The target was a bacterial HRDC domain-containing protein.

Target sequence: MLSGTGSSGHAPKASSRASAPEAVLDAAALALFERLRAHRMQVASREGVPPYVVASDRSLRDLALLRPRNRDQLLLAHGIGPAKADKYGAGLLEVIAAAG

Starting minibinder sequence: MSIKEKLRELKRFIRWYKIDLIIYIIEYIIKKNDPNGDKEWILLLKYLIKLNKIMIKKNKRKYAEAKAAQ

This is the structural model for those sequences.
């Protein structure tokens, strides 16, 4: 079955196979989401801006699911464009990498 | 960071969590009965409301402890 195509794909958006989502994110994704929120708060405090200016919670949810490893993958998350990736992306990637 | 800067930081965190909490409550009320709504996002909104309440409580406790130790 694996003979034909070198088709490894692109990472799709997270689509859960969970049939009854009492929690929207699994435990690891929730832990990462909370670490990303803590990081965002520190950046926001340092820069004197509200946290949503750094990244929305929707963006951080996408990051917790997608777990991007580079700038190009960051751009796949909702609300993260080139400017945000350039300004805040390195810190976000570090948090994601530390979570494994 | 000085203790005064830390106290100001904690106050900012509490205020920002409160603002987000209000926004999320309003969004949840508007969207919970929308048959075309994003159900996964609505479920996350419920979690975010709970999480922000917890974070407000935690940061208020940290503030009180830091102020008392000052």
């Amino acid at each position: 079955m694996l003979s034909g195509t070198g088709s490894s794909g692109h990472a799709p958006k997270a689509s859960s196979r969970a049939s009854a989502p009492e929690a929207v994110l699994d435990a690891a994704a929730l832990a990462l989401f909370e670490r990303l929120r803590a990081h965002r708060m520190q950046v926001a405090s340092r820069e004197g801006v509200p946290p949503y200016v750094v990244a929305s919670d929707r963006s951080l949810r996408d990051l917790a699911l997608l777990r991007p490893r580079n700038r190009d993958q960051l751009l796949l998350a909702h609300g993260i464009g080139p400017a945000k990736a350039d300004k805040y992306g390195a810190g976000l990637l570090e948090v994601i990498a530390a979570a494994g | 960071m000085s203790i005064k800067e830390k106290l100001r930081e904690l106050k900012r965190f509490i205020r920002w969590y409160k603002i987000d909490l209000i926004i999320y409550i309003i969004e949840y009320i508007i969207k919970k009965n929308d048959p075309n709504g994003d159900k996964e996002w609505i479920l996350l909104l419920k979690y975010l409301i709970k999480l922000n309440k917890i974070m407000i409580k935690k940061n208020k406790r940290k503030y009180a402890e830091a102020k008392a130790a000052q």

None of these binders was made or assayed; all structures and binding effects were computed.

## Step 1: positions 31 and 40

The binder swaps K31->D and E40->Q were expected to leave binding about as it was. K31 had lain near the target's like-charged R58, whereas D31 had no lasting contact. Q40 replaced a salt bridge to the target's R61 with a hydrogen bond, while binder D38 gained a bridge to that arginine, perhaps compensating. The starting design remained the parent sequence, the best so far and the basis for further swaps.

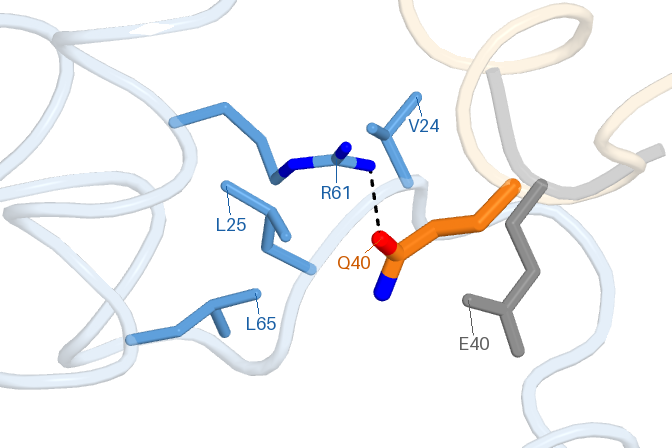
E40->Q beside target V24, L25, R61 and L65, with the old side chain gray, the new one orange and target residues blue. Only one of the repeated predictions is pictured each time, with dashes for its possible hydrogen bonds; only those that persist from model to model count as bonds in the text.

## Step 2: positions 17 and 47

Y17->R with Y47->K was likely a large setback and was discarded. Y17 had rested against the target's M41, while Y47 had covered its L30 and hydrogen-bonded to its E34. The variant could not be placed reliably, possibly because flexible, charged side chains were poor substitutes for rings on nonpolar surfaces.

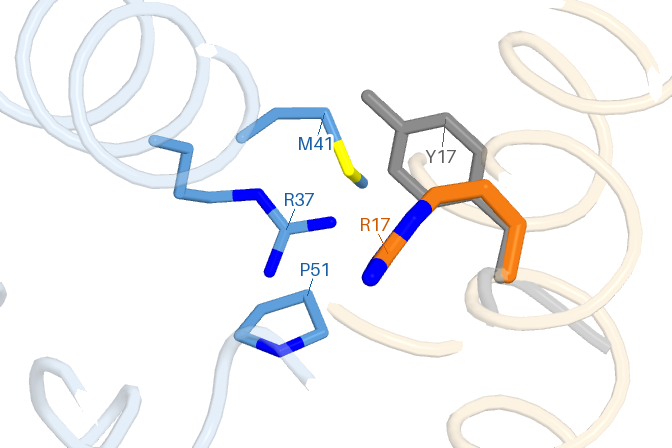
Y17->R overlaid on the parent's pose, with target R37, M41 and P51.

## Step 3: positions 43 and 52

With L43->M and N52->D, interaction with the target was predicted to be favoured. N52 had only grazed the target's R37, but the negatively charged D52 formed a salt bridge with it. M43 gave up the leucine's contact with target P21; nearby, binder E40 met target A23 and binder L44 left target V24. The new charge pair was the most plausible source of the gain, though it was not isolated. Both swaps entered the parent sequence.

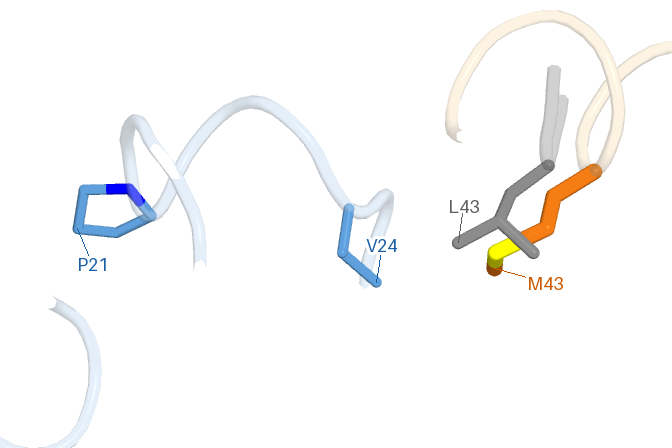
L43->M with target P21 and V24.

## Step 4: positions 13 and 43

Against the parent sequence, F13->Y with M43->A was modelled as stronger, and both swaps were kept. Y13 preserved the ring's packing against the target's M41 and S45, though not Q42. The small A43 brushed the target's E22, A23 and V24, where methionine had found no stable partner. Binder W16 lost contact with target A44, S45 and V49, so the contacts offered no clear reason for the gain.

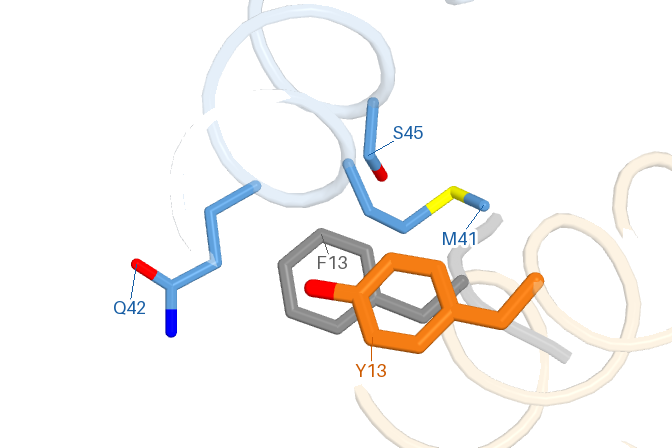
F13->Y with target M41, Q42 and S45.

## Step 5: positions 31 and 41

K31->D with W41->M was expected to weaken binding greatly and was dropped. W41 had lain against the target's R58, whereas the methionine merely skimmed its R61. D31 again had no lasting partner, and binder D38 lost a salt bridge to target R58, although binder W16 regained target A44 and S45. A broad ring suits an arginine's flat end, so losing the tryptophan may have been the greater cost.

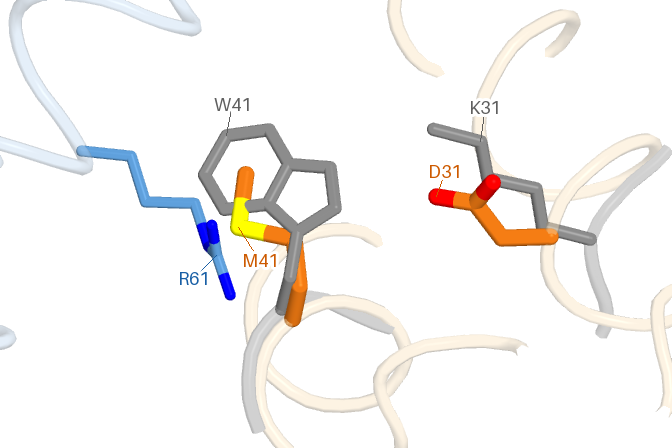
W41->M and K31->D with target R61, the old binder overlaid on the new pose.

## Step 6: positions 12 and 51

R12->N with L51->M was likely a major setback, leaving the parent sequence unchanged. Binder position 12 grazed the target's S45 before and after. L51 had packed against both E34 and R37 of the target, but M51 held only E34, and the binder shifted. Branched leucine may have filled this site better than flexible methionine.

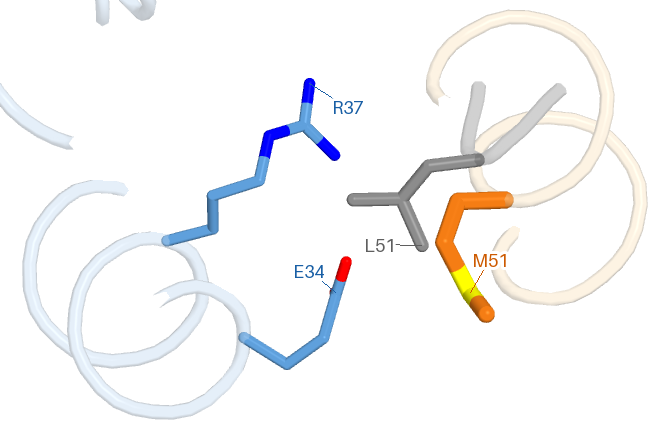
L51->M with target E34 and R37.

## Step 7: positions 44 and 51

With L44->A and L51->W, interaction was predicted to be strongly disfavoured, and neither swap was kept. L44 had sat against the target's F33 and R61, and L51 against its E34 and R37. No dependable complex emerged. Alanine may have left a hollow, or tryptophan may have crowded its neighbours.

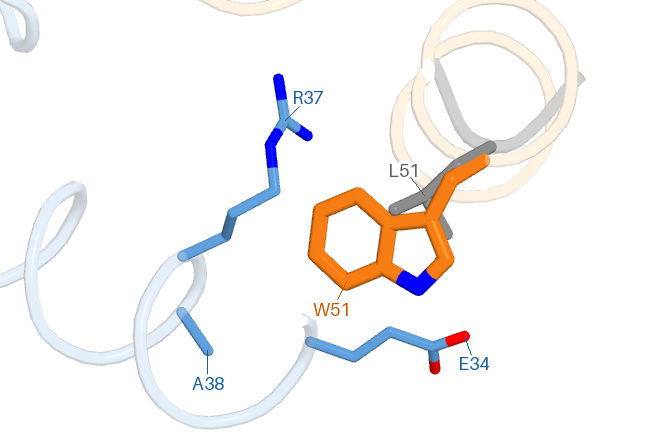
L51->W overlaid on the parent's pose, with target E34, R37 and A38.

## Step 8: positions 40 and 41

Relative to the parent sequence, E40->M with W41->Q was computed to be far weaker and was rejected. E40 had lightly touched the target's R61 and W41 had covered its R58; in a shifted pose, both replacements lay by its loop residue E22. Binder Y13 gained target Q42, but binder D38, L44 and L48 lost their contacts with target R58, F33 and R37, respectively. The methionine's new loop packing apparently could not repay these losses.

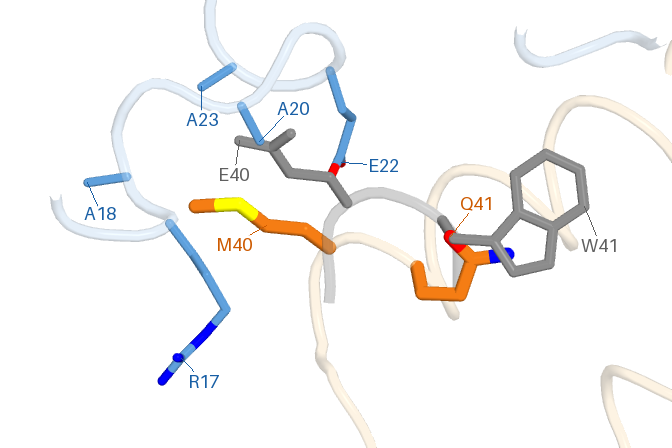
E40->M and W41->Q with target R17, A18, A20, E22 and A23, the old binder overlaid on the new pose.

## Step 9: positions 9 and 31

E9->S with K31->M was expected to weaken binding sharply and was set aside. Binder position 9 stayed in marginal contact with the target's S45. M31 removed a positive charge beside target R58, and binder W16 regained target V49. These seemingly benign changes did not explain the result.

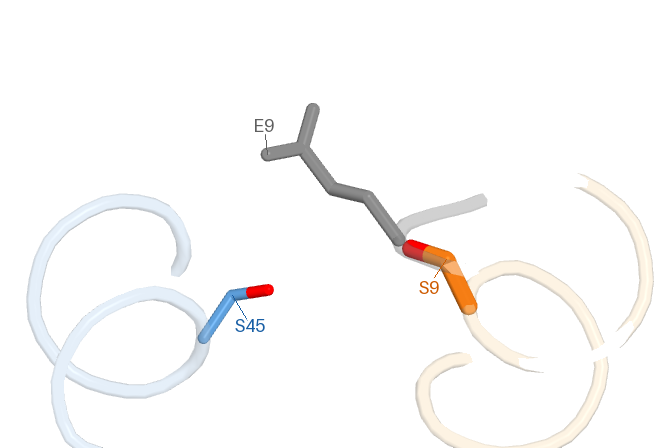
E9->S with target S45.

## Step 10: positions 12 and 31

R12->M with K31->E was likely a severe setback, and the parent sequence stood. M12 packed against the target's S45, which arginine had scarcely reached. E31, despite its complementary charge, formed no lasting pair with target R58. The binder moved and its D38 lost the bridge to that arginine, which may have contributed to the decline.

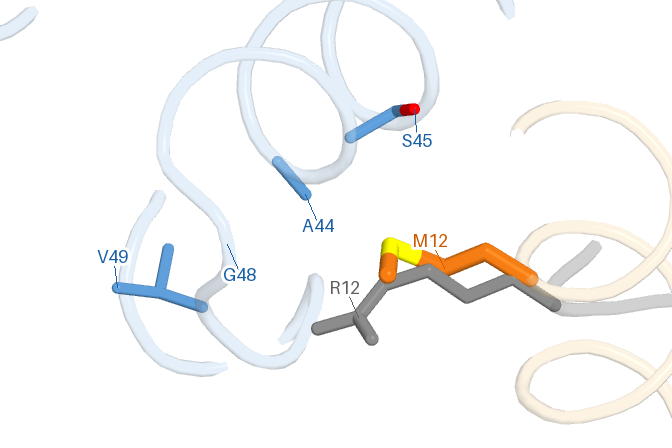
R12->M with target A44, S45, G48 and V49.

## Step 11: positions 47 and 48

With Y47->H and L48->A, interaction was predicted to be heavily disfavoured, and both swaps were discarded. Y47 had engaged the target's L30, F33 and E34, and L48 its F33, R37 and D57. The variant had no trustworthy placement, perhaps because the smaller side chains left too little nonpolar surface around target F33.

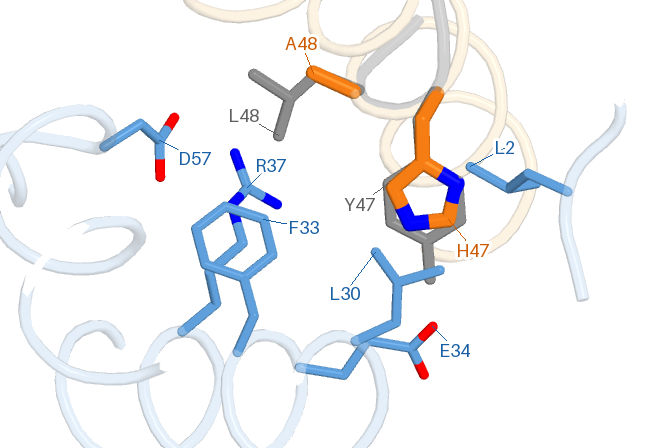
Y47->H and L48->A overlaid on the parent's pose, with target L30, F33, E34, R37 and D57.

## Step 12: positions 9 and 52

Compared with the parent sequence, E9->Q with D52->Q was modelled as much weaker and was not retained. E9 had only skimmed the target's S45, whereas D52 had paired with its R37. No reliable pose resulted. Neutral glutamine cannot form a salt bridge, which made binder position 52 the more obvious suspect, although the earlier variant at position 9 had also fared badly.

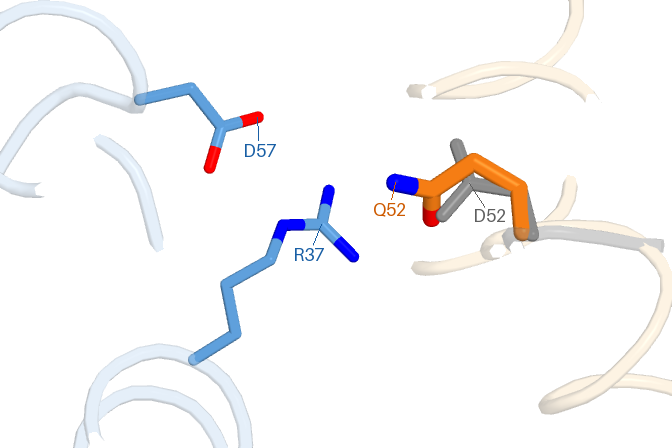
D52->Q overlaid on the parent's pose, with target R37 and D57.

## Step 13: positions 20 and 52

D20->E with D52->Q was expected to weaken binding severely and was rejected. Both aspartates had formed salt bridges with the target's R37, D20 despite lying near the target's acidic D57. The variant's position could not be established. A second such result with D52->Q suggested that this charge mattered, though the longer E20 may also have fitted poorly.

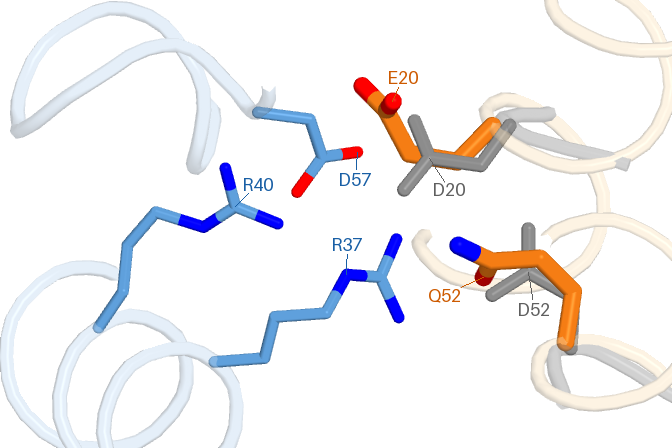
D20->E and D52->Q overlaid on the parent's pose, with target R37, R40 and D57.

## Step 14: positions 12 and 24

R12->Q with Y24->D was likely a setback and was not adopted. Q12 turned a faint contact with the target's S45 into a hydrogen bond. D24 bridged to target R37, but replaced the tyrosine's hydrogen bond to target D57 with an encounter between like charges. Binder D20 left target R37 and D57 to pair with R40, and binder L51 also lost R37. Repulsion and rearrangement probably outweighed the added packing of binder W16 and I19 against target V49 and Y52, respectively.

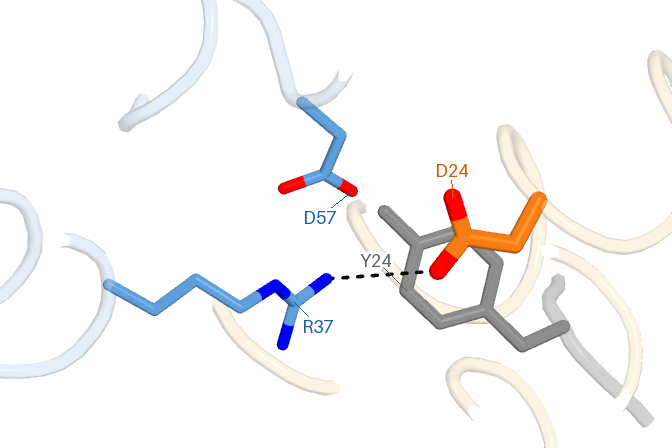
Y24->D with target R37 and D57.

## Step 15: positions 47 and 48

With Y47->F and L48->F, interaction was predicted to be greatly disfavoured, so the parent sequence was retained. F47 lacked the hydroxyl for bonding to the target's E34, and F48 put a rigid ring where leucine had fitted against its F33, R37 and D57. No convincing complex was obtained, suggesting that hydrophobicity alone was insufficient here.

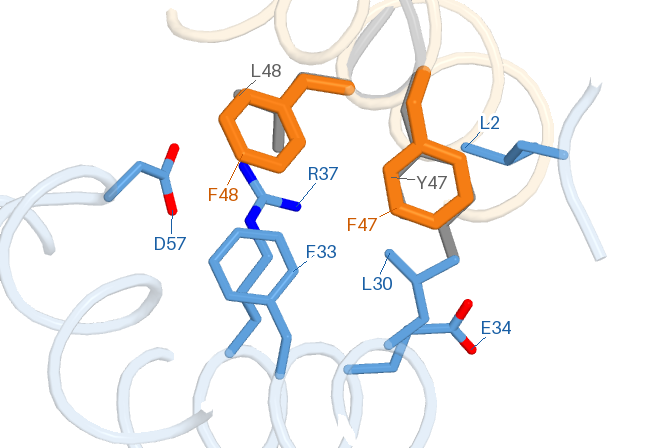
Y47->F and L48->F overlaid on the parent's pose, with target L30, F33, E34, R37 and D57.

## Step 16: positions 46 and 48

Set against the parent sequence, K46->L with L48->H was computed to be far weaker and was dropped. Binder position 46 had no persistent contact in either form. The binder adopted a different pose, in which H48 had left the target's F33, R37 and D57 and only brushed its M41. A polar ring presumably suited the leucine's site poorly.

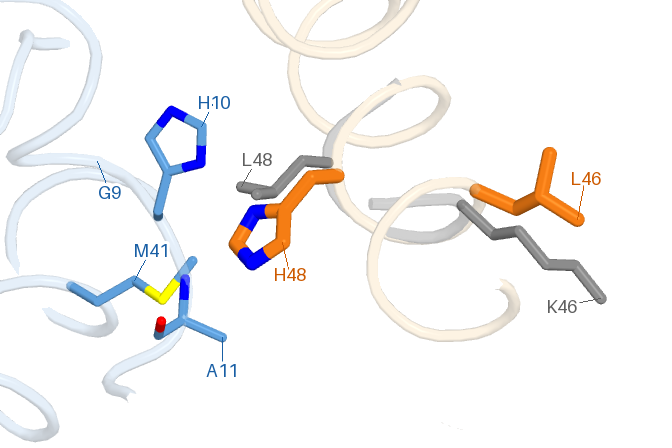
L48->H and K46->L with target G9, H10, A11 and M41, the old binder overlaid on the new pose.

## The resulting design

The best design came from step 4 and differed from the start by F13->Y, L43->A and N52->D. It was predicted to bind far better than the starting design, with a confidently modelled interface.

Final sequence: MSIKEKLRELKRYIRWYKIDLIIYIIEYIIKKNDPNGDKEWIALLKYLIKLDKIMIKKNKRKYAEAKAAQ

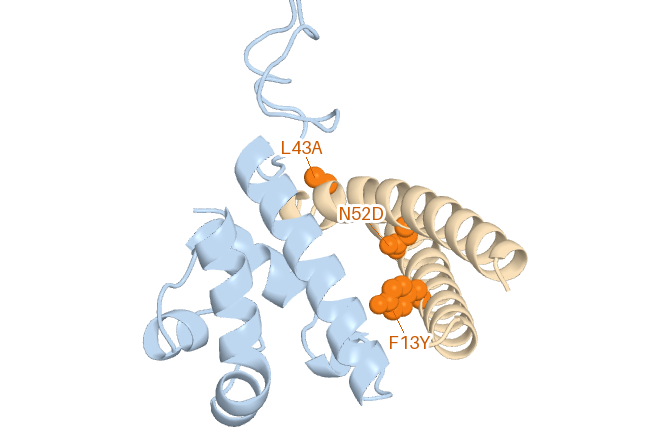
The final complex, with the target pale blue, the binder pale orange and side chains that differ from the start as orange spheres.

Because swaps came in pairs, the preferences of single positions remained inferences. On the binder's second helix, the predictions favoured leucines at 44, 48 and 51 over the surface around target F33 and R37, and a tyrosine at 47 that both packed and bonded to target E34. On the first helix, they favoured aromatic residues at 13, 16 and 17 around target M41, although W16 was never varied, and a neutral hydrogen-bond donor, Y24, facing target D57. The target's R37 was best served by binder aspartates at 20 and 52, and its R58 by binder D38 and the broad ring of W41. A small alanine sufficed at binder position 43.

The predictions disfavoured variants that resized the binder's interface leucines or made them polar, put charges in place of its Y17, Y24 or Y47, removed its W41 or neutralized its D52. Nor did they reward relieving the apparent repulsion between binder K31 and target R58, since no variant that replaced this lysine improved on its parent.